Mutating a minibinder against a gamma-D-glutamyl-L-lysine endopeptidase

The target is the gamma-D-glutamyl-L-lysine endopeptidase of a Chlamydiota bacterium.

Target sequence: MKCLIKTAIADLWREREKGRETQLLRGEKVEVIEKAGEWLYVSALEQERFTEEKEWHPYPGWLHRNAVEFMESFSPSHSSQAPLNLRQLISDAESFLNIPYLWGGRSREGVDCSGLINLIFRAQGFSIPRDAHDQYLRSQKITREQLQLGDLIFFTPREKLERITHVVLYKEKGWSIEAPETGKVVSYLPKTVLDEREKKYQLSYGRFSTL

Starting binder sequence: MTEIKKNAERTVKIVSEESGIPLEVSFSDDGSIVYISAGDFKVSAPVKNEDALEEAMKNLHLAFELALDKADGADKLSLARQKEKIMTAFIKQL

In silico complex, binder last:
Amino acid sequence: MKCLIKTAIADLWREREKGRETQLLRGEKVEVIEKAGEWLYVSALEQERFTEEKEWHPYPGWLHRNAVEFMESFSPSHSSQAPLNLRQLISDAESFLNIPYLWGGRSREGVDCSGLINLIFRAQGFSIPRDAHDQYLRSQKITREQLQLGDLIFFTPREKLERITHVVLYKEKGWSIEAPETGKVVSYLPKTVLDEREKKYQLSYGRFSTL
Amino acid sequence: MTEIKKNAERTVKIVSEESGIPLEVSFSDDGSIVYISAGDFKVSAPVKNEDALEEAMKNLHLAFELALDKADGADKLSLARQKEKIMTAFIKQL
């Protein structure tokens, strides 16, 4: 069953009202998988994740039925045909400066690290995965020496080298833009601070500019 | 950015017209220490080379981080926003 988000922002939950996984914005497409009272288990068709089965899948979760309107069919969507504009990507990220960090956030009211990255690419018509680890998996892998404006820096805790847990947008001269953590806001990340984090995190680098 | 002087000039004020946040840079009498005042935060660094201002900026970041660790709720968010604005204004002056 096909739906569009009718509210400005809708939370997508791992469990009903627990563990915000992501947010959906007005007009975004979902498909209902299951109904349980006032709750819908849906696929967020515009946000992908890499599953344990090693497949790309629309992001699943619980959504309150009041957040959607039901549709017979979706209108055709248009993907961007223009090349990614890297200066605009940075400008869009800079427009989020001072926005609070929100776990699972993906709106002008709050973002998490990968939600910020997802939104700024979406603003130019590019769809990238929702979570930081999956963004790394889909990105073109680059070296530190290849790092350029608009590239991504990914963080893996050295104590547990399993998953990417954080992502930031590289700007220039060692400076990045990030949504850092709960209780803080989107801000610049200076080179000297990034160097201190490298003591605790292994860094990896990725690029989406050739999608 | 205005010229930063290390010798007989004791204070150089840097004002970011775009941010409206007053930044003040001053030196000790013998020029061995640089001081930065940004809003309610005051930090210093030794003048060992031309990187003294970058070291002072790192100390400003650390001072903000210590204050953030002690704050909670709305006070923490307000402080985080103040930090972002001050650090951004500082960065744009370098």

All structures here are computed models of the complex, and every binding outcome is a prediction drawn from them rather than a measurement.

The first mutant is L68M, and predicted binding goes down. In helix 2 of the binder, L68 only grazes the target's K184. The methionine version cannot be placed reliably on the target, so there are no new contacts to explain the loss. We keep leucine.

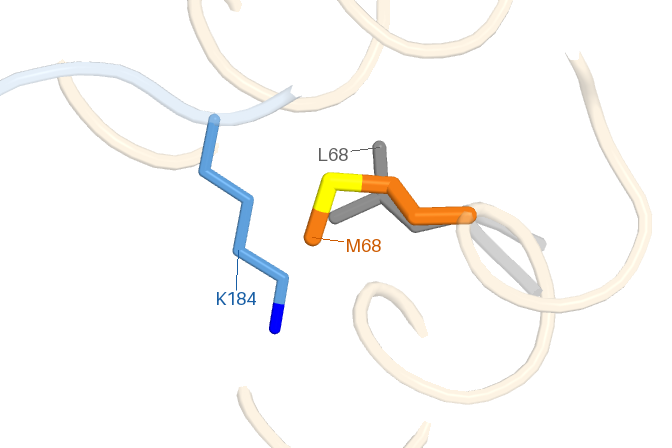
L68M beside the target's K184, with the old side chain in gray, the new one in orange and target residues in blue. Each close-up shows one of several predicted models, with close polar atoms joined by dashes; the text goes by what most predictions agree on, which may be fewer bonds.

For I91M, the predicted outcome against the parent sequence is a gain. The binder's I91, in helix 3, rests against the target's W175 and Y188, and methionine keeps the same partners. The contacts alone do not explain the gain, though a flexible, unbranched side chain may fit these aromatic rings better. I91M joins the parent sequence.

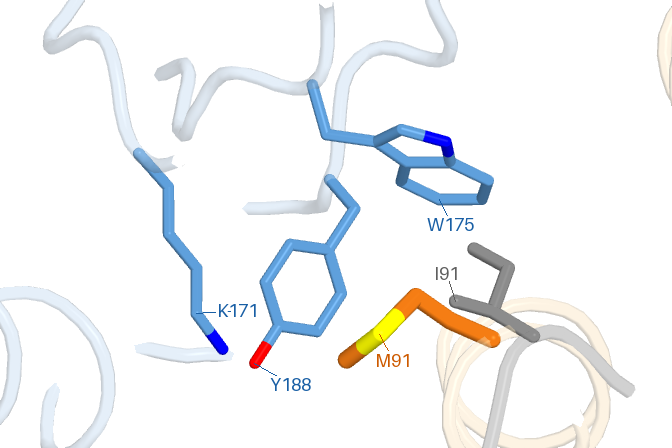
I91M with the target's K171, W175 and Y188.

Consider K58E. Relative to the parent sequence, the predicted affinity is sharply lowered. K58, in binder helix 2, lies against the target's T192 and forms a salt bridge with its E196. The mutant has no dependable docked position, but the likely trouble is that an acid cannot replace lysine as a partner for E196. Lysine stays.

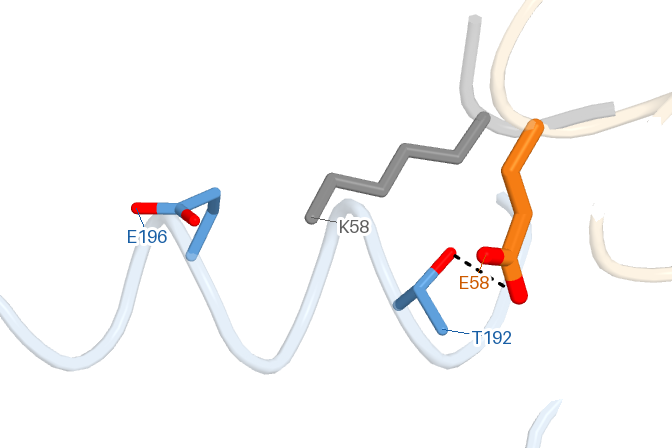
K58E with the target's T192 and E196.

For modeled binding, E84N is detrimental. In binder helix 3, E84 leans on the target's L97, V185 and S187 and hydrogen-bonds to its N98. Asparagine is shorter and uncharged, but the mutant's placement is too uncertain to say which difference matters, if either does. The mutation is dropped.

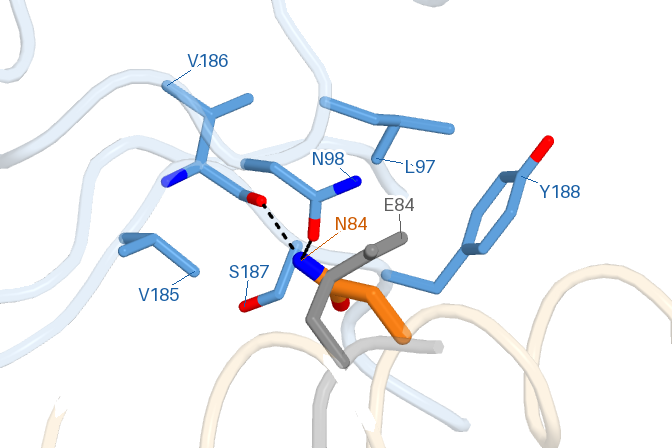
E84N with the target's L97, N98 and V185 through Y188.

With M87F, predicted binding improves. M87, also in helix 3, just brushes the target's P190, whereas phenylalanine sits properly against it. Aromatic rings make good partners for proline, which plausibly accounts for the gain. Other contacts appear too: the binder's K58, R81 and M91 now nestle against the target's E196, V185 and K171, respectively. F87 is carried forward.

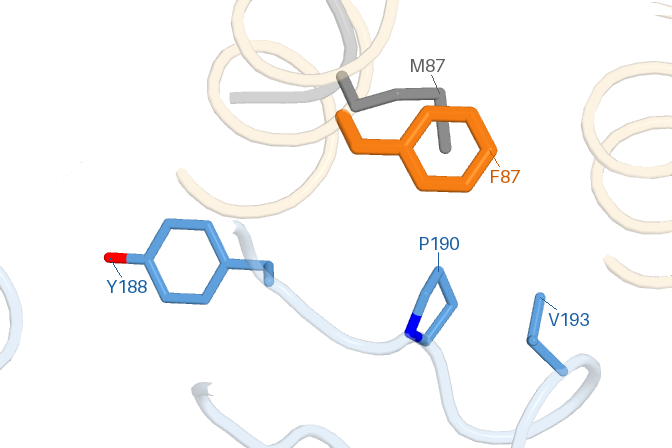
M87F with the target's Y188, P190 and V193.

Next comes K76Y, and computed binding falls steeply. K76, in binder helix 3, lies over G183 in a target loop. A stiff, bulky ring may be hard to accommodate so near the backbone, or the charge may be missed, but the mutant yields no trustworthy arrangement to check. We retain K76.

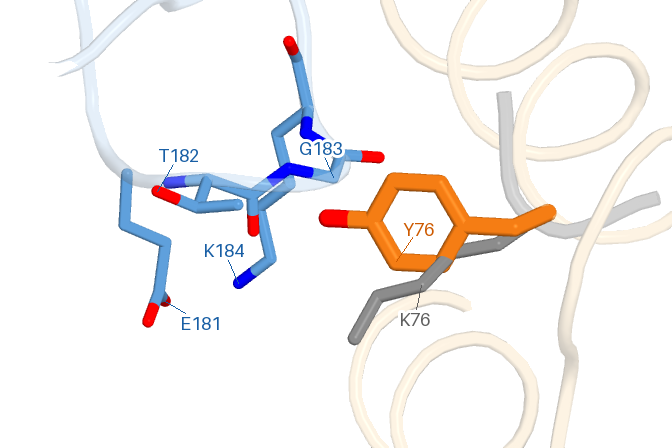
K76Y laid onto the earlier design's pose, with the target's E181, T182, G183 and K184.

The predicted outcome for R10K together with E84S is a large gain over the parent sequence. Binder position 10 is in a loop and makes no lasting target contact as either residue. At position 84, serine keeps the hydrogen bond to the target's N98 while giving up glutamate's contacts with L97, V185 and S187. The binder's R81 also loses a hydrogen bond to N98, though it keeps the one to that residue's backbone.

These losses hardly explain a gain. A small hydroxyl side chain may suit this partly hydrophobic spot, and the asparagine result suggests that removing the charge is not enough. Neither mutation is tested alone, so the credit belongs to the pair, and both enter the parent sequence.

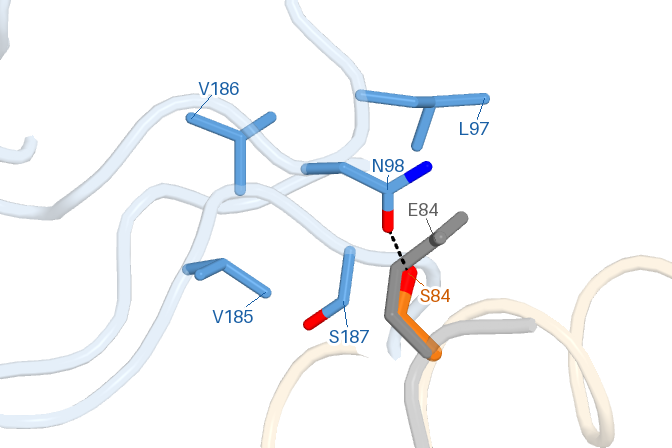
E84S with the target's L97, N98, V185, V186 and S187.

Now take K58E with R81K. The modeled affinity is greatly lowered. The binder's E58 puts a negative charge near the target's E196, where there had been a salt bridge. In helix 3, K81 still touches the target's V185 but loses arginine's contact with N98, including the backbone hydrogen bond. Either could contribute, although K58E has already been costly alone. Neither is kept.

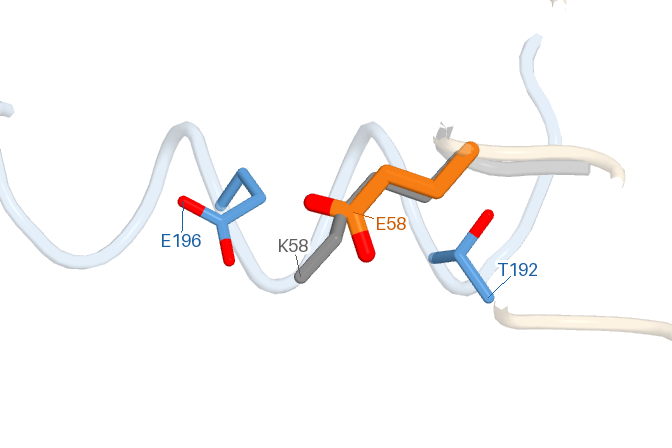
K58E with the target's T192 and E196.

On the current parent sequence, L68M is predicted to be strongly detrimental. Methionine makes fuller contact with the target's K184 than leucine does, and the binder's L94 gains a backbone hydrogen bond to the target's K173. However, binder residues M57 and L77 come away from the target's W175 and P100. The snugger local fit may come at the expense of hydrophobic contacts elsewhere, and leucine remains.

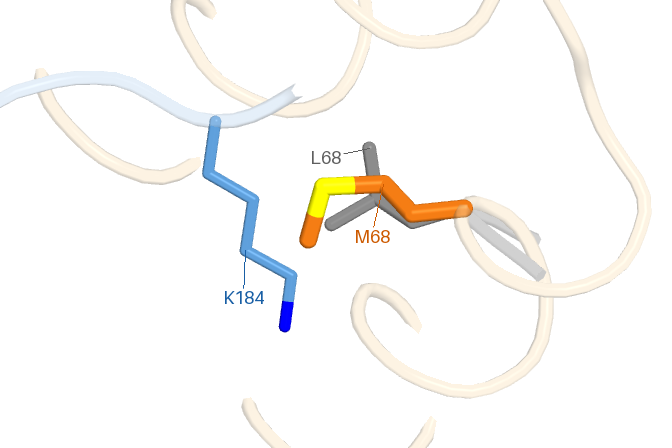
L68M with the target's K184.

With K5Q, predicted binding weakens greatly. Position 5, in binder helix 1, has no persistent target contact before or after, yet the interface rearranges. The binder's K58 abandons its salt bridge with the target's E196 to lie against W175 and hydrogen-bond to the K173 backbone. The binder's E54 gains a hydrogen bond to W175, while M57 loses touch with that ring. The broken salt bridge may be the cost, but the contacts do not show how this distant mutation causes the shift. K5 stays.

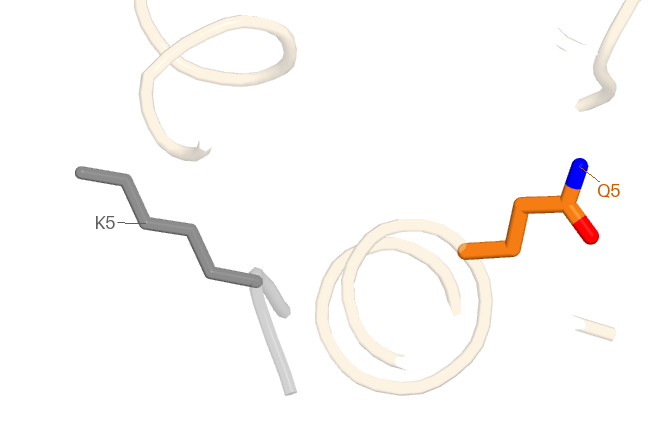
K5Q, with the old binder laid onto the new pose and no target residue close enough to draw.

For K58E alone on the current parent sequence, the direction of predicted binding is downward. Glutamate still touches the target's E196, but like charges now stand in place of the salt bridge, and the contact with T192 is gone. Proximity without the complementary charge seems insufficient, so the mutation is set aside.

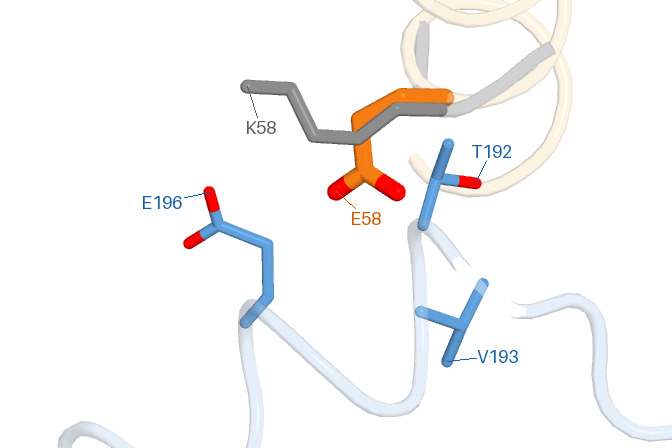
K58E with the target's T192, V193 and E196.

The computed outcome for R81K alone is a wash. Lysine stays against the target's V185 and lets go of N98, backbone hydrogen bond included. That bond therefore looks dispensable here, which points to K58E as the main liability in the earlier pairing. The parent sequence keeps arginine.

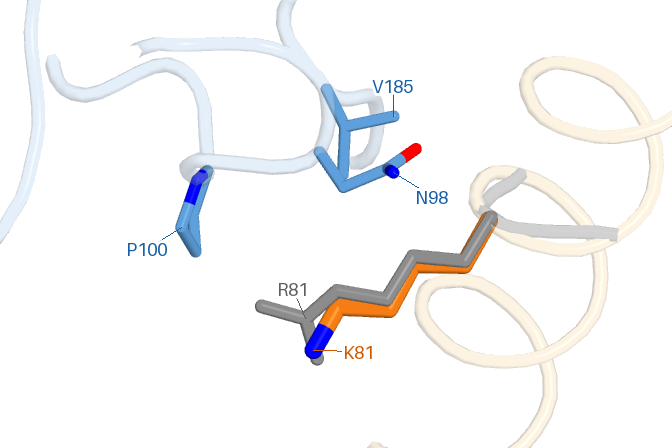
R81K with the target's N98, P100 and V185.

Consider K58E combined with L77F. The expected affinity is much lower than that of the parent sequence. The binder's E58 now lies against the target's P190 and T192, hydrogen-bonding to the latter, with no salt bridge to E196. In helix 3, F77 keeps leucine's contact with the target's P100 and also reaches V185. The new contacts apparently cannot make up for the missing charge pair, though the effect of L77F alone is unknown. Both are discarded.

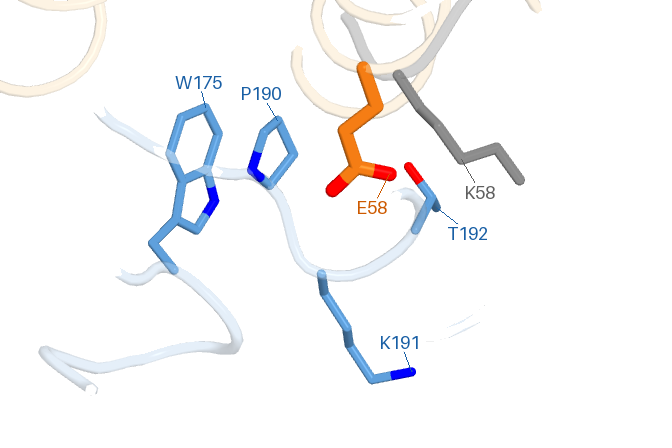
K58E, with the old binder laid onto the new pose, beside the target's W175, P190, K191 and T192.

For predicted binding, the reversion M91I is strongly detrimental. By now the binder's M91 spans the target's K171, E172, W175 and Y188, while isoleucine reaches only the aromatic residues. A new backbone hydrogen bond from the binder's L94 to the target's K173 does not rescue it. As in the forward mutation, the longer, more pliable side chain appears to fit better, and it stays.

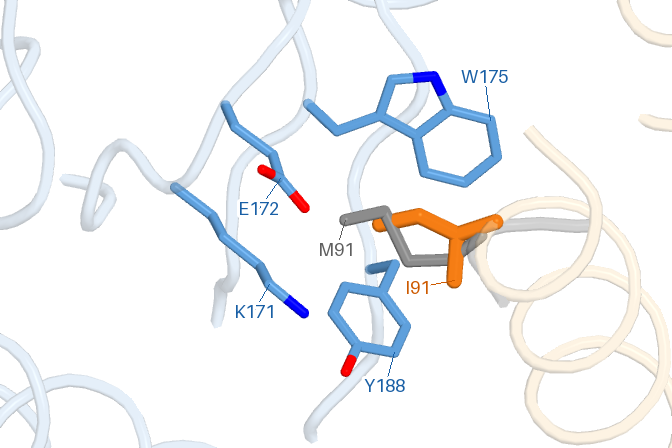
M91I with the target's K171, E172, W175 and Y188.

With K85R, modeled binding holds steady. Either side chain at this helix 3 position only skims the target's N98, and the charge is conserved. Elsewhere, the binder's L94 gains the backbone hydrogen bond to the target's K173, and K58 fits less closely against E196 but keeps the salt bridge. The parent sequence is unchanged.

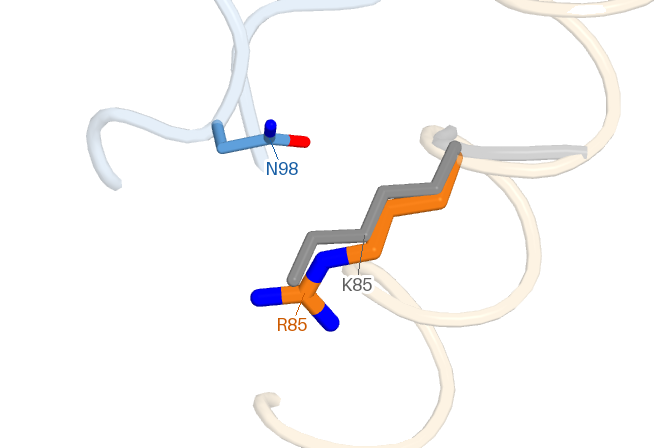
K85R with the target's N98.

The best design thus carries R10K, E84S, M87F and M91 in place of I91. It is predicted to bind far better than the start, with a confidently modeled interface.

Final binder sequence: MTEIKKNAEKTVKIVSEESGIPLEVSFSDDGSIVYISAGDFKVSAPVKNEDALEEAMKNLHLAFELALDKADGADKLSLARQKSKIFTAFMKQL

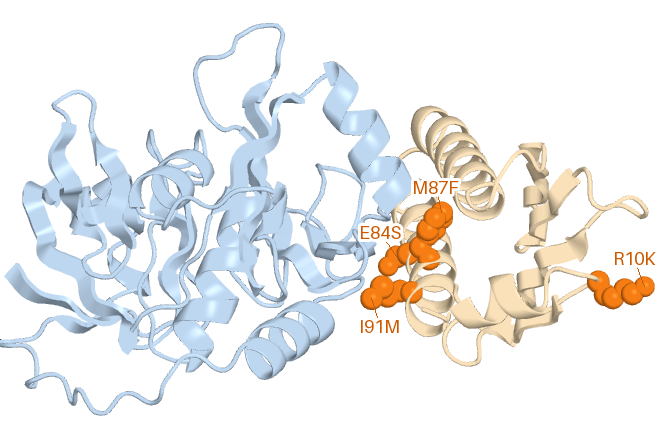
The whole final complex, with the target in pale blue, the binder in pale orange and side chains that differ from the start as orange spheres.

The predictions favor a binder that covers the target's hydrophobic patch around W175, Y188 and P190, using an aromatic ring at binder position 87 and a flexible methionine at 91, supported by M57, T88 and L94. They also favor a positive charge at binder position 58, opposite the target's E196. Along helix 2, the binder's H61 meets the target's V193, and E65 pairs with K184 despite the nearby acid E181. Along helix 3, the binder's K76, L77 and A80 cover the target's G183, P100, K184 and V185.

Serine at binder position 84, hydrogen-bonded to the target's N98, is favored in company with K10, while positions 81 and 85 accept either lysine or arginine. The models argue against glutamate at binder position 58, methionine at 68, tyrosine at 76, asparagine at 84 and isoleucine at 91, and against glutamine at 5, even though that position lies away from the interface.